# Fitting a minibinder to BatD

The binder covers a patch of β-strands and neighboring loops on BatD, a protein from Psychroserpens. This surface mixes hydrophobic side chains, charged groups and backbone atoms available for hydrogen bonding.

The target sequence, which may be one domain of the protein: MKNLTHIWLLTTCLTCGIGFAQEQKELKKNAKSESVAKDLRDDIHLIAEASINQVPVKGELNIEYRLYISQNIGISGWELLEEPSYTGFNFETIKLENLKVENVTFKGKSYRMVVLKRDVLKAIKSGDYSVQPSQLLITAEIADASNKKDGSNFSMKQVTTTIVSNALKVNVKS

The starting minibinder, 78 residues long: SKEEFEKFEKFFNKFKFLARIKFPERLSEEVNDYIFNLELADYESIEEMIEEMKKLIELLEKEGLNVEELKKKLKKVL

Here is the predicted structure of the unmutated complex.
Amino acid sequence: MKNLTHIWLLTTCLTCGIGFAQEQKELKKNAKSESVAKDLRDDIHLIAEASINQVPVKGELNIEYRLYISQNIGISGWELLEEPSYTGFNFETIKLENLKVENVTFKGKSYRMVVLKRDVLKAIKSGDYSVQPSQLLITAEIADASNKKDGSNFSMKQVTTTIVSNALKVNVKS
Amino acid sequence: SKEEFEKFEKFFNKFKFLARIKFPERLSEEVNDYIFNLELADYESIEEMIEEMKKLIELLEKEGLNVEELKKKLKKVL
């Protein structure tokens, strides 16, 4: 059962290396300094992981899309905006009937982690291939500190935003 | 009625969120998994939502968390 430990290590490395590279920039909105909620890019991450980075022609690998959500944020919906393009591969998406949440620690912060999608790829032709970043439209529920006096002991607001994953590189050997 | 369902659905969403923020970093994987699936489910009746809120309270109690505020909020809509 070494694979689970490997997946954790790979996830940690990918998150550390990719968390700042290709996030979309919000030009317009500044988060208020007194808000309990942080910029969602710091609290929600989408990580694409390959089971292996090199396969022979006709070899197989898995690609998983993992969503990390801070413990204090709710989720009311998501949608993957485009199907991944797997140039160089045939693929099949494995249907995930029940999404399973794990509690994980990343960079000293607690997250809930869930695998949203798993694809099995079969290599067609030798070469070096890239899987482009995926985009996730997500609606998050966050505490609304600016509305403390609305007659309840708490208030909540919904924020819809786009989260961008890392790219992947896969080599197919002859 | 449709109006009654929509009003209750808004309460249900706030109830789920309160459960999450009340216990920062104290929710087990089992509870987090349950809440995550509640956050994404579609419901057809108020009775279904009430049953899910009762189950959530039971899970939180089983884990030793203080659910008295949640119980009070649920009683107000029963």

The binder meets the target with its first two helices and the loop between them. All structures and outcomes here are computed rather than measured, with each design judged at its predicted interface. Every mutant is compared with the parent, meaning the best design so far. Residues belong to the binder unless identified as the target's.

## 1. E29R

What consequence is E29R predicted to have for binding?

Predicted binding becomes much weaker, so the parent stays. E29, in helix 2, rests against target E102 and N103 and hydrogen-bonds to the latter's backbone. A longer side chain of opposite charge may disrupt that fit, but the mutant cannot be placed reliably enough to tell.

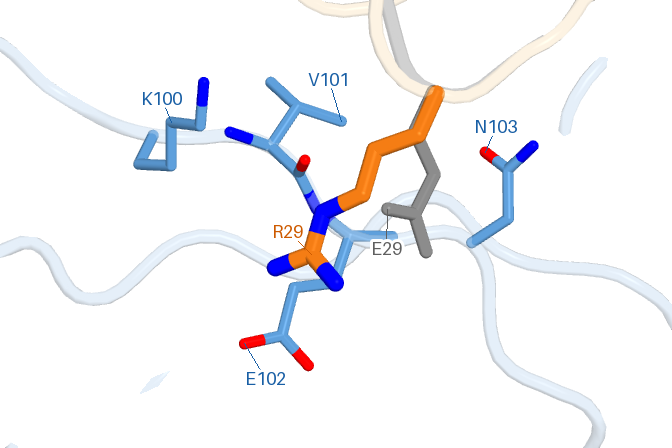
E29R laid onto the parent's pose near target K100, V101, E102 and N103, with the old side chain gray, the new one orange and target residues blue. In every panel, a dashed line is a polar contact in that particular model; the text follows the consensus of the predictions, so the two can differ.

## 2. E29T/F36G

Would E29T/F36G be preferred over the parent for engaging the target?

No, the parent is predicted to bind far better, and the mutant has no dependable placement. F36, in helix 2, sits against a hydrophobic patch of target W78, L99, V101 and V114. Glycine would leave that patch uncovered, although the loss of E29 could also be responsible.

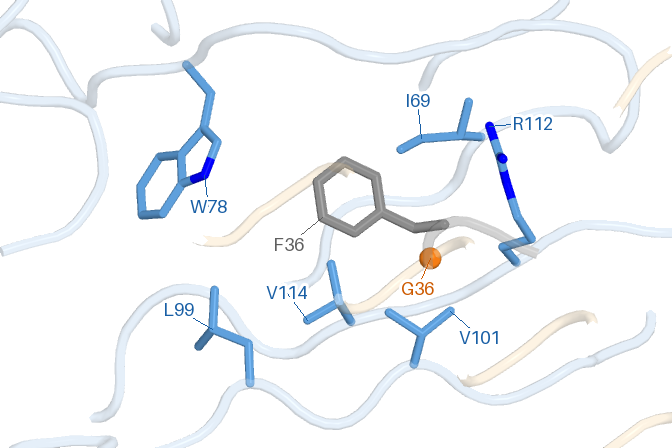
F36G with target I69, W78, L99, V101, R112 and V114.

## 3. E9K

What binding outcome is expected for E9K relative to the parent?

Binding is expected to improve, and this mutant becomes the parent. Neither side chain at this helix 1 position touches the target consistently, and E39 loses its salt bridge to target R112. The contacts do not explain the gain.

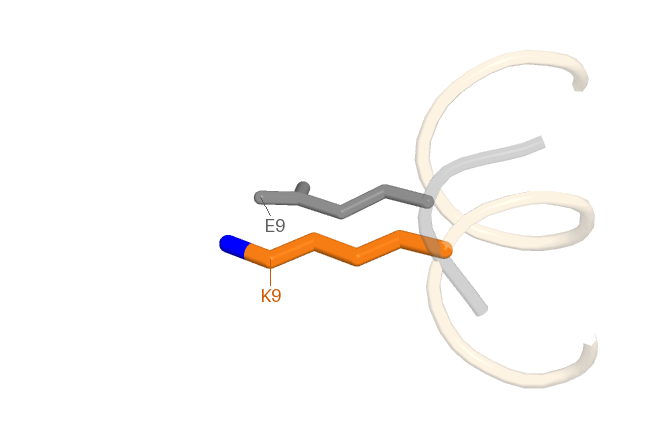
E9K, with no target residue close enough to be drawn.

## 4. F17G/E25R/L27E

Would you agree that F17G/E25R/L27E is a better predicted binder than the parent?

No, it is predicted to bind far worse and is dropped. F17, in helix 1, lies against a patch that includes target A143, F154 and M156, so removing its ring plausibly costs hydrophobic contact. With two loop swaps alongside it and no reliable model of the complex, the cause remains open.

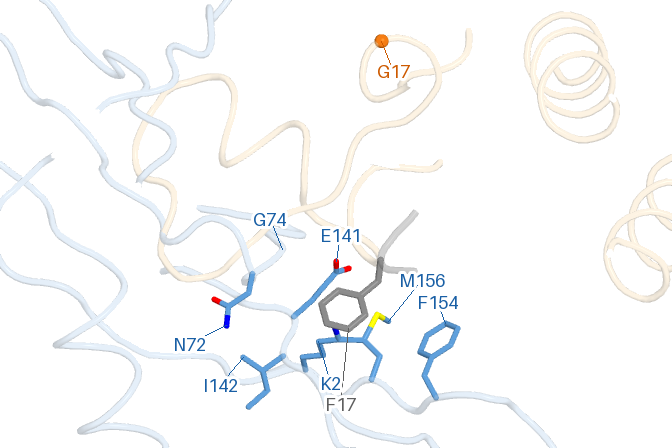
F17G laid onto the parent's pose near target G74, E141, I142, F154 and M156.

## 5. P24R

Is predicted binding diminished in P24R?

No, predicted binding is enhanced, and the swap is kept. The loop proline makes no lasting contact, whereas arginine reaches target N72 and hydrogen-bonds to it. R20 also gains a hydrogen bond to target Q71, though it packs less against that residue and I21 leaves target F154. The added polar contacts may outweigh the lost packing.

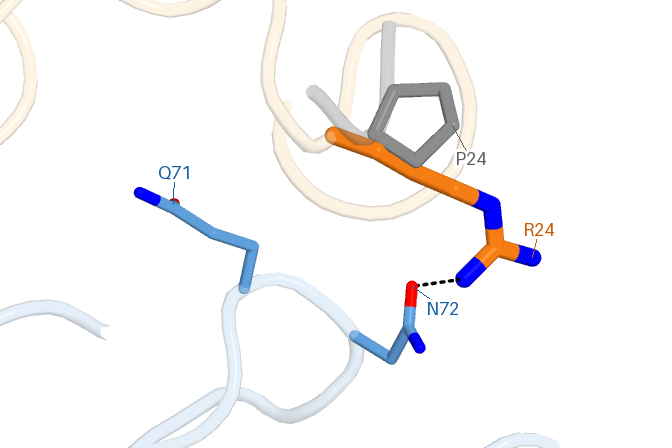
P24R with target Q71 and N72.

## 6. F17W/R24Y/E29G

Is F17W/R24Y/E29G expected to be a poorer binder than the parent?

Yes, it is expected to be far poorer, so the parent stands. The swaps enlarge the ring at 17, replace the arginine that bonds to target N72, and put a helix-weakening glycine at 29. Any of these could hurt, and the modelled complex is too uncertain to separate them.

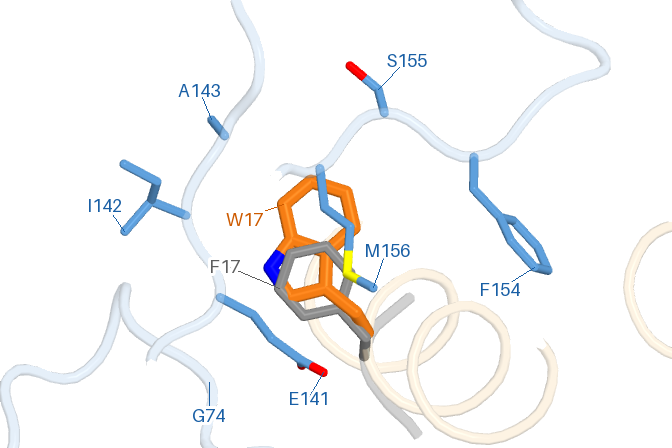
F17W with target E141, I142, A143, F154 and M156.

## 7. E25G

What does E25G do to predicted binding?

Predicted binding weakens greatly, and the swap is discarded. E25 leans on target Q71 in the parent, while the mutant finds no convincing position. Glycine removes that side chain and may also loosen the loop between the binding helices.

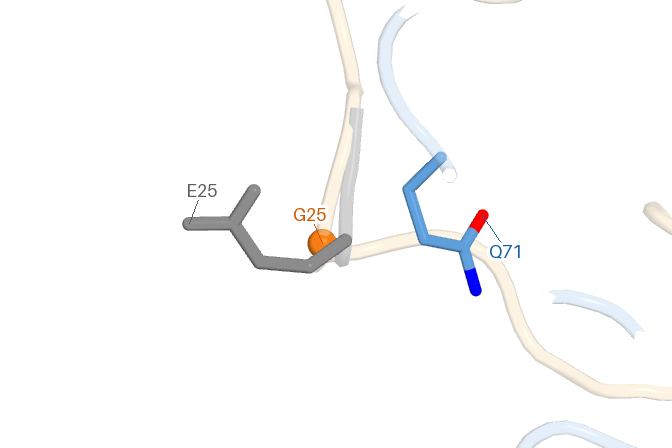
E25G laid onto the parent's pose beside target Q71.

## 8. E39Q

Would the predictions favor E39Q over the parent?

No, the parent is predicted to bind far better and is retained. E39, in helix 2, touches target I75 and lies near the like charge of target E141. Neutralizing it might seem helpful, yet the similarly sized glutamine yields no trustworthy complex. This suggests the carboxylate matters, although the parent's contacts do not show why.

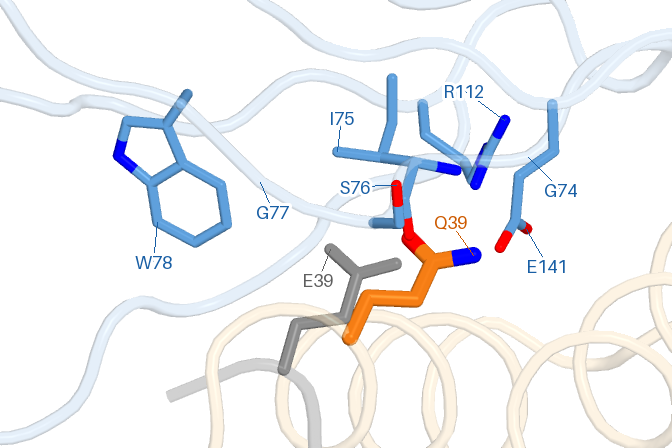
E39Q laid onto the parent's pose near target G74, I75, R112 and E141.

## 9. N32Q/F36M

How is N32Q/F36M expected to bind relative to the parent?

It is expected to bind better, and both swaps carry forward. At 32, glutamine keeps the hydrogen bond to target N103 but gives up the other contacts, including a bond to target Q71. At 36, methionine stays on target V101 and V114 while trading target W78 and L99 for target I69 and R112.

The binder shifts, bringing N13 against target S76, F17 against target G74, and K16 into a hydrogen bond with the backbone of target I75. K14 and R20 lose some contacts. Flexible methionine may permit a better seating, but neither swap is tested alone.

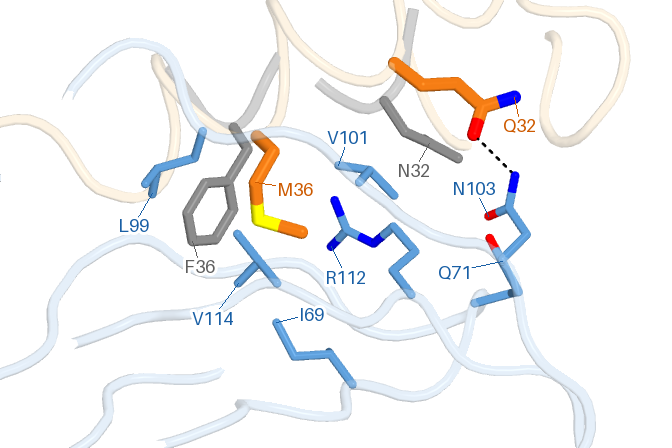
N32Q/F36M with target I69, Q71, V101, N103, R112 and V114.

## 10. R20V/I21V

Does the claim that R20V/I21V improves predicted binding hold?

No, predicted binding is worse, and the parent stays. R20, in helix 1, hydrogen-bonds to the backbone of target Q71 and I73, while I21 rests on target N72. The two valines only graze the target. Lost reach and hydrogen bonding probably explain the decline, though each swap's share is unknown.

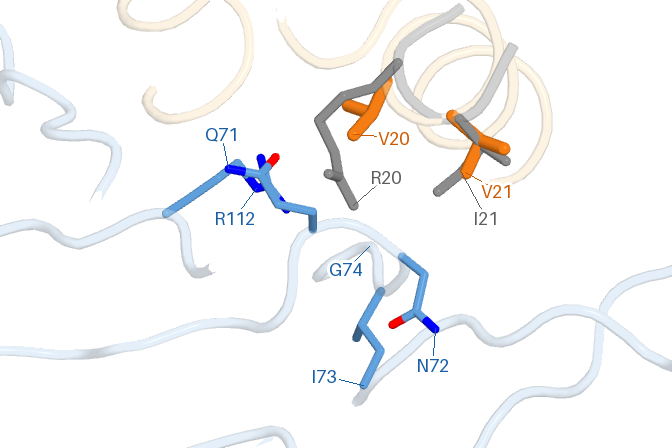
R20V/I21V with target Q71, N72, I73, G74 and R112.

## 11. N13Y/N37K/L38Q

Does N13Y/N37K/L38Q diminish computed binding?

Yes, computed binding falls sharply, and the mutant is set aside. In the parent, N13 touches target S76, N37 lies against target N98 and bonds to the backbone of target L99, and L38 has no regular partner. Bulkier residues may not fit where the asparagines sit, but no reliable complex is available to check.

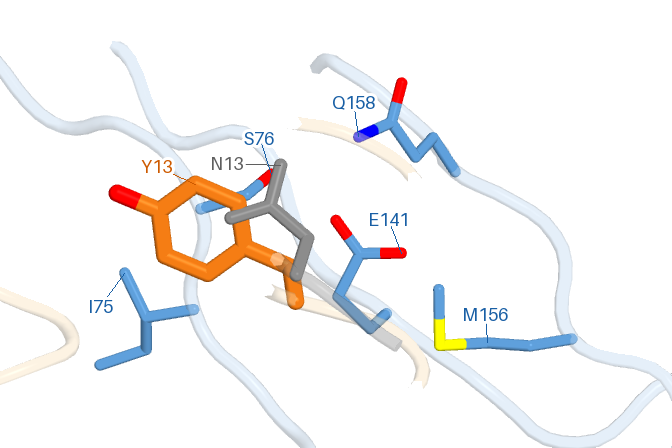
N13Y with target I75, S76, E141, M156 and Q158.

## 12. D33L/L40V

Is D33L/L40V a poorer predicted binder than the parent?

Yes, it is predicted to be far poorer and is not kept. D33, in helix 2, forms a salt bridge with target K100 and a hydrogen bond to the backbone of target V101. Leucine makes neither, merely resting on target V101 and E102.

At 40, valine keeps the backbone hydrogen bond to target W78, but packing moves from target I75, W78 and L116 to target L99 and V114 as the binder shifts. Both the lost polar contacts and the altered packing may contribute.

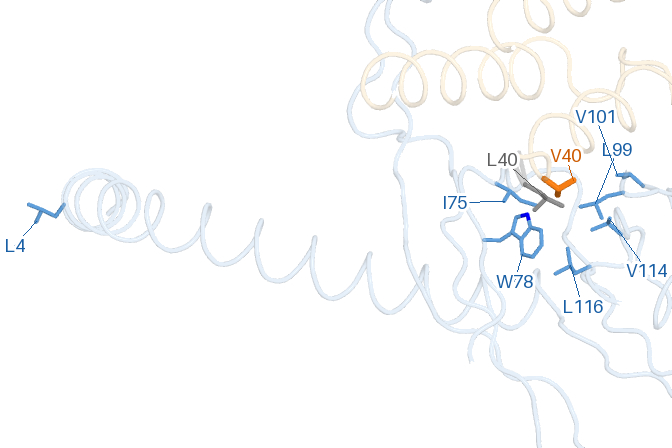
L40V with target I75, W78, L99, V114 and L116.

## 13. M36W/E39L

What effect is M36W/E39L predicted to have on binding?

Predicted binding becomes much weaker, with no clear bound arrangement, so the parent remains. Tryptophan may be too bulky for methionine's site. Leucine cannot reproduce the hydrogen bond to the backbone of target I75 or the salt bridge to target R112, both of which E39 makes in this parent. Either swap could account for the loss.

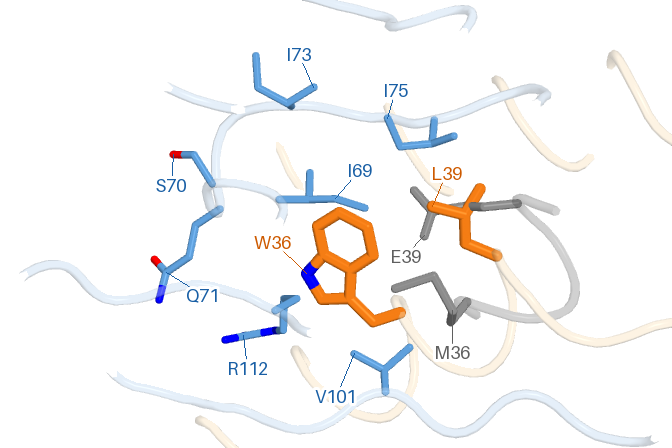
M36W/E39L with target I69, Q71, I75, V101 and R112.

## 14. D33F/N37M/E39I

Would D33F/N37M/E39I be preferred to the parent?

No, the parent is modelled as binding far better and keeps its place. All three original side chains hydrogen-bond to the target's backbone, and both acids also form salt bridges. The mutant's position is uncertain, but its hydrophobic replacements would presumably leave those polar groups without partners.

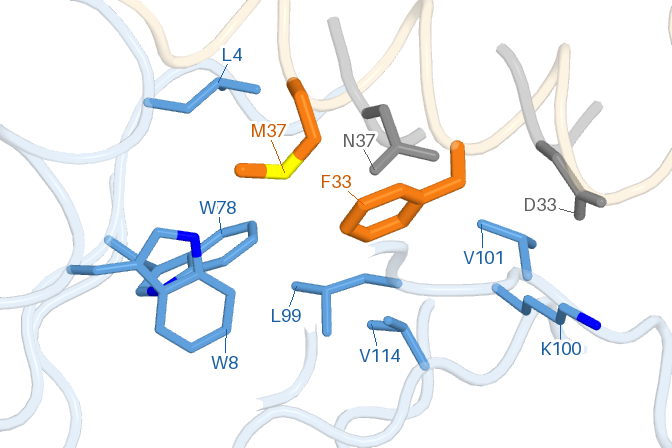
D33F and N37M with target W78, L99, K100, V101 and V114.

## 15. R24P/M36F

What is the expected binding outcome of R24P/M36F?

Binding is expected to be greatly impaired, so R24 and M36 stay. Restoring proline removes the hydrogen bond to target N72, and phenylalanine exchanges target I69 and R112 for target L99. The helix 1 contacts gained in mutant 9 disappear, although others return. Q32 is still present, so it appears insufficient to hold that seating alone.

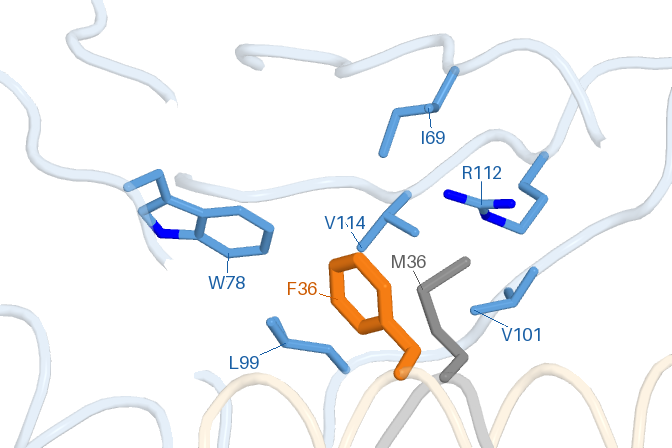
M36F with target I69, W78, L99, V101, R112 and V114.

## 16. R20K

Would you agree that R20K is predicted to bind better than the parent?

No, it is predicted to bind worse, and arginine stays. Lysine keeps the bond to the backbone of target I73 but loses the one to target Q71. Elsewhere, Q32 loses its hydrogen bond and D33 its salt bridge. Since the charge is unchanged, arginine's branched, multi-donor tip seems to be what counts, a reading that also fits mutant 10.

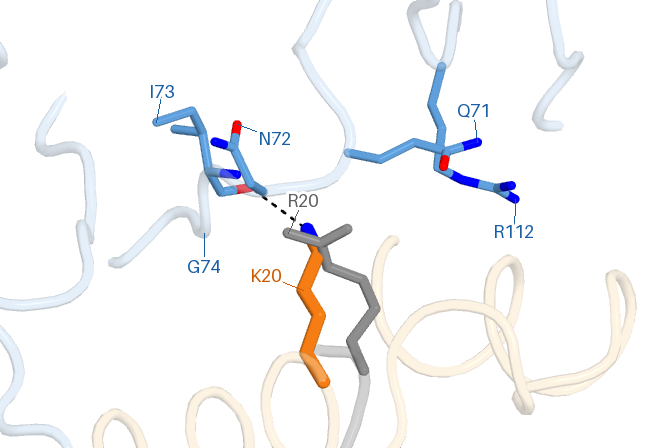
R20K with target Q71, N72, I73, G74 and R112.

## 17. F8V/L18Y/E29S

Is predicted binding diminished in F8V/L18Y/E29S?

No, predicted binding is enhanced, and all three swaps are kept. Y18, in helix 1, meets target F154 as leucine does in the parent, perhaps with a better fit between two aromatic rings. N13 gains contact with target E141 and F17 with target I73, while K16 and R24 lose hydrogen bonds and M36 leaves target V114.

Positions 8 and 29 have no consistent contact before or after, but credit cannot go to tyrosine alone. E29 has already left the interface in this parent, which may be why replacing it is tolerated here, unlike in mutants 1, 2 and 6.

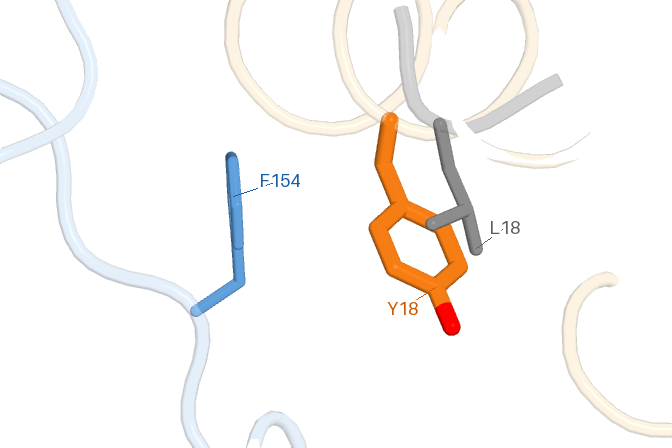
L18Y with target F154.

## What this target wants

The best design is mutant 17, which carries F8V/E9K/L18Y/P24R/E29S/N32Q/F36M and is predicted to bind far better than the start, with a confidently modelled interface.

Its sequence: SKEEFEKVKKFFNKFKFYARIKFRERLSSEVQDYIMNLELADYESIEEMIEEMKKLIELLEKEGLNVEELKKKLKKVL

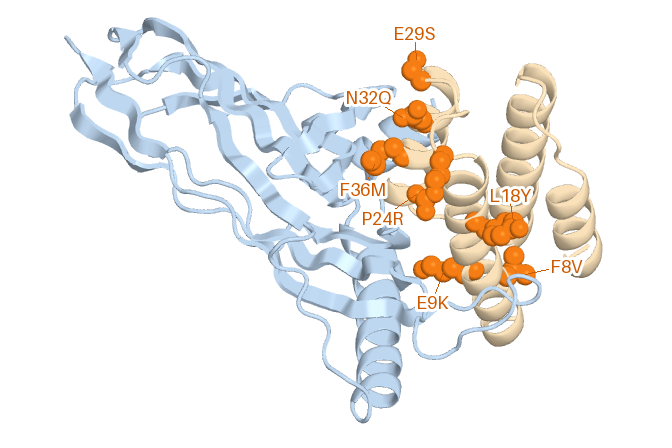
The whole final complex, with the target pale blue, the binder pale orange and side chains that differ from the start as orange spheres.

On helix 1, the predictions favor phenylalanine at 17 against target A143, F154 and M156, with a large neighbor such as tyrosine at 18. They prefer arginine at 20, where it bonds to the backbone of target Q71 and I73. N13 adds a hydrogen bond to target E141, and K14 rests on target M156.

On helix 2, they favor flexible methionine at 36, tested together with glutamine at 32, and leucine at 40 beside target W78. Around these, D33, N37 and E39 hydrogen-bond to the target's backbone, and the two acids pair with target K100 and R112. Lysine at 9 and arginine at 24 each improve predicted binding when introduced, though neither has a steady contact in the final complex.

The predictions disfavor neutralizing E39, shortening R20 and putting glycine at 25. Evidence from combined swaps also argues against making the polar residues of helix 2 hydrophobic, or placing glycine or tryptophan at 17 or 36.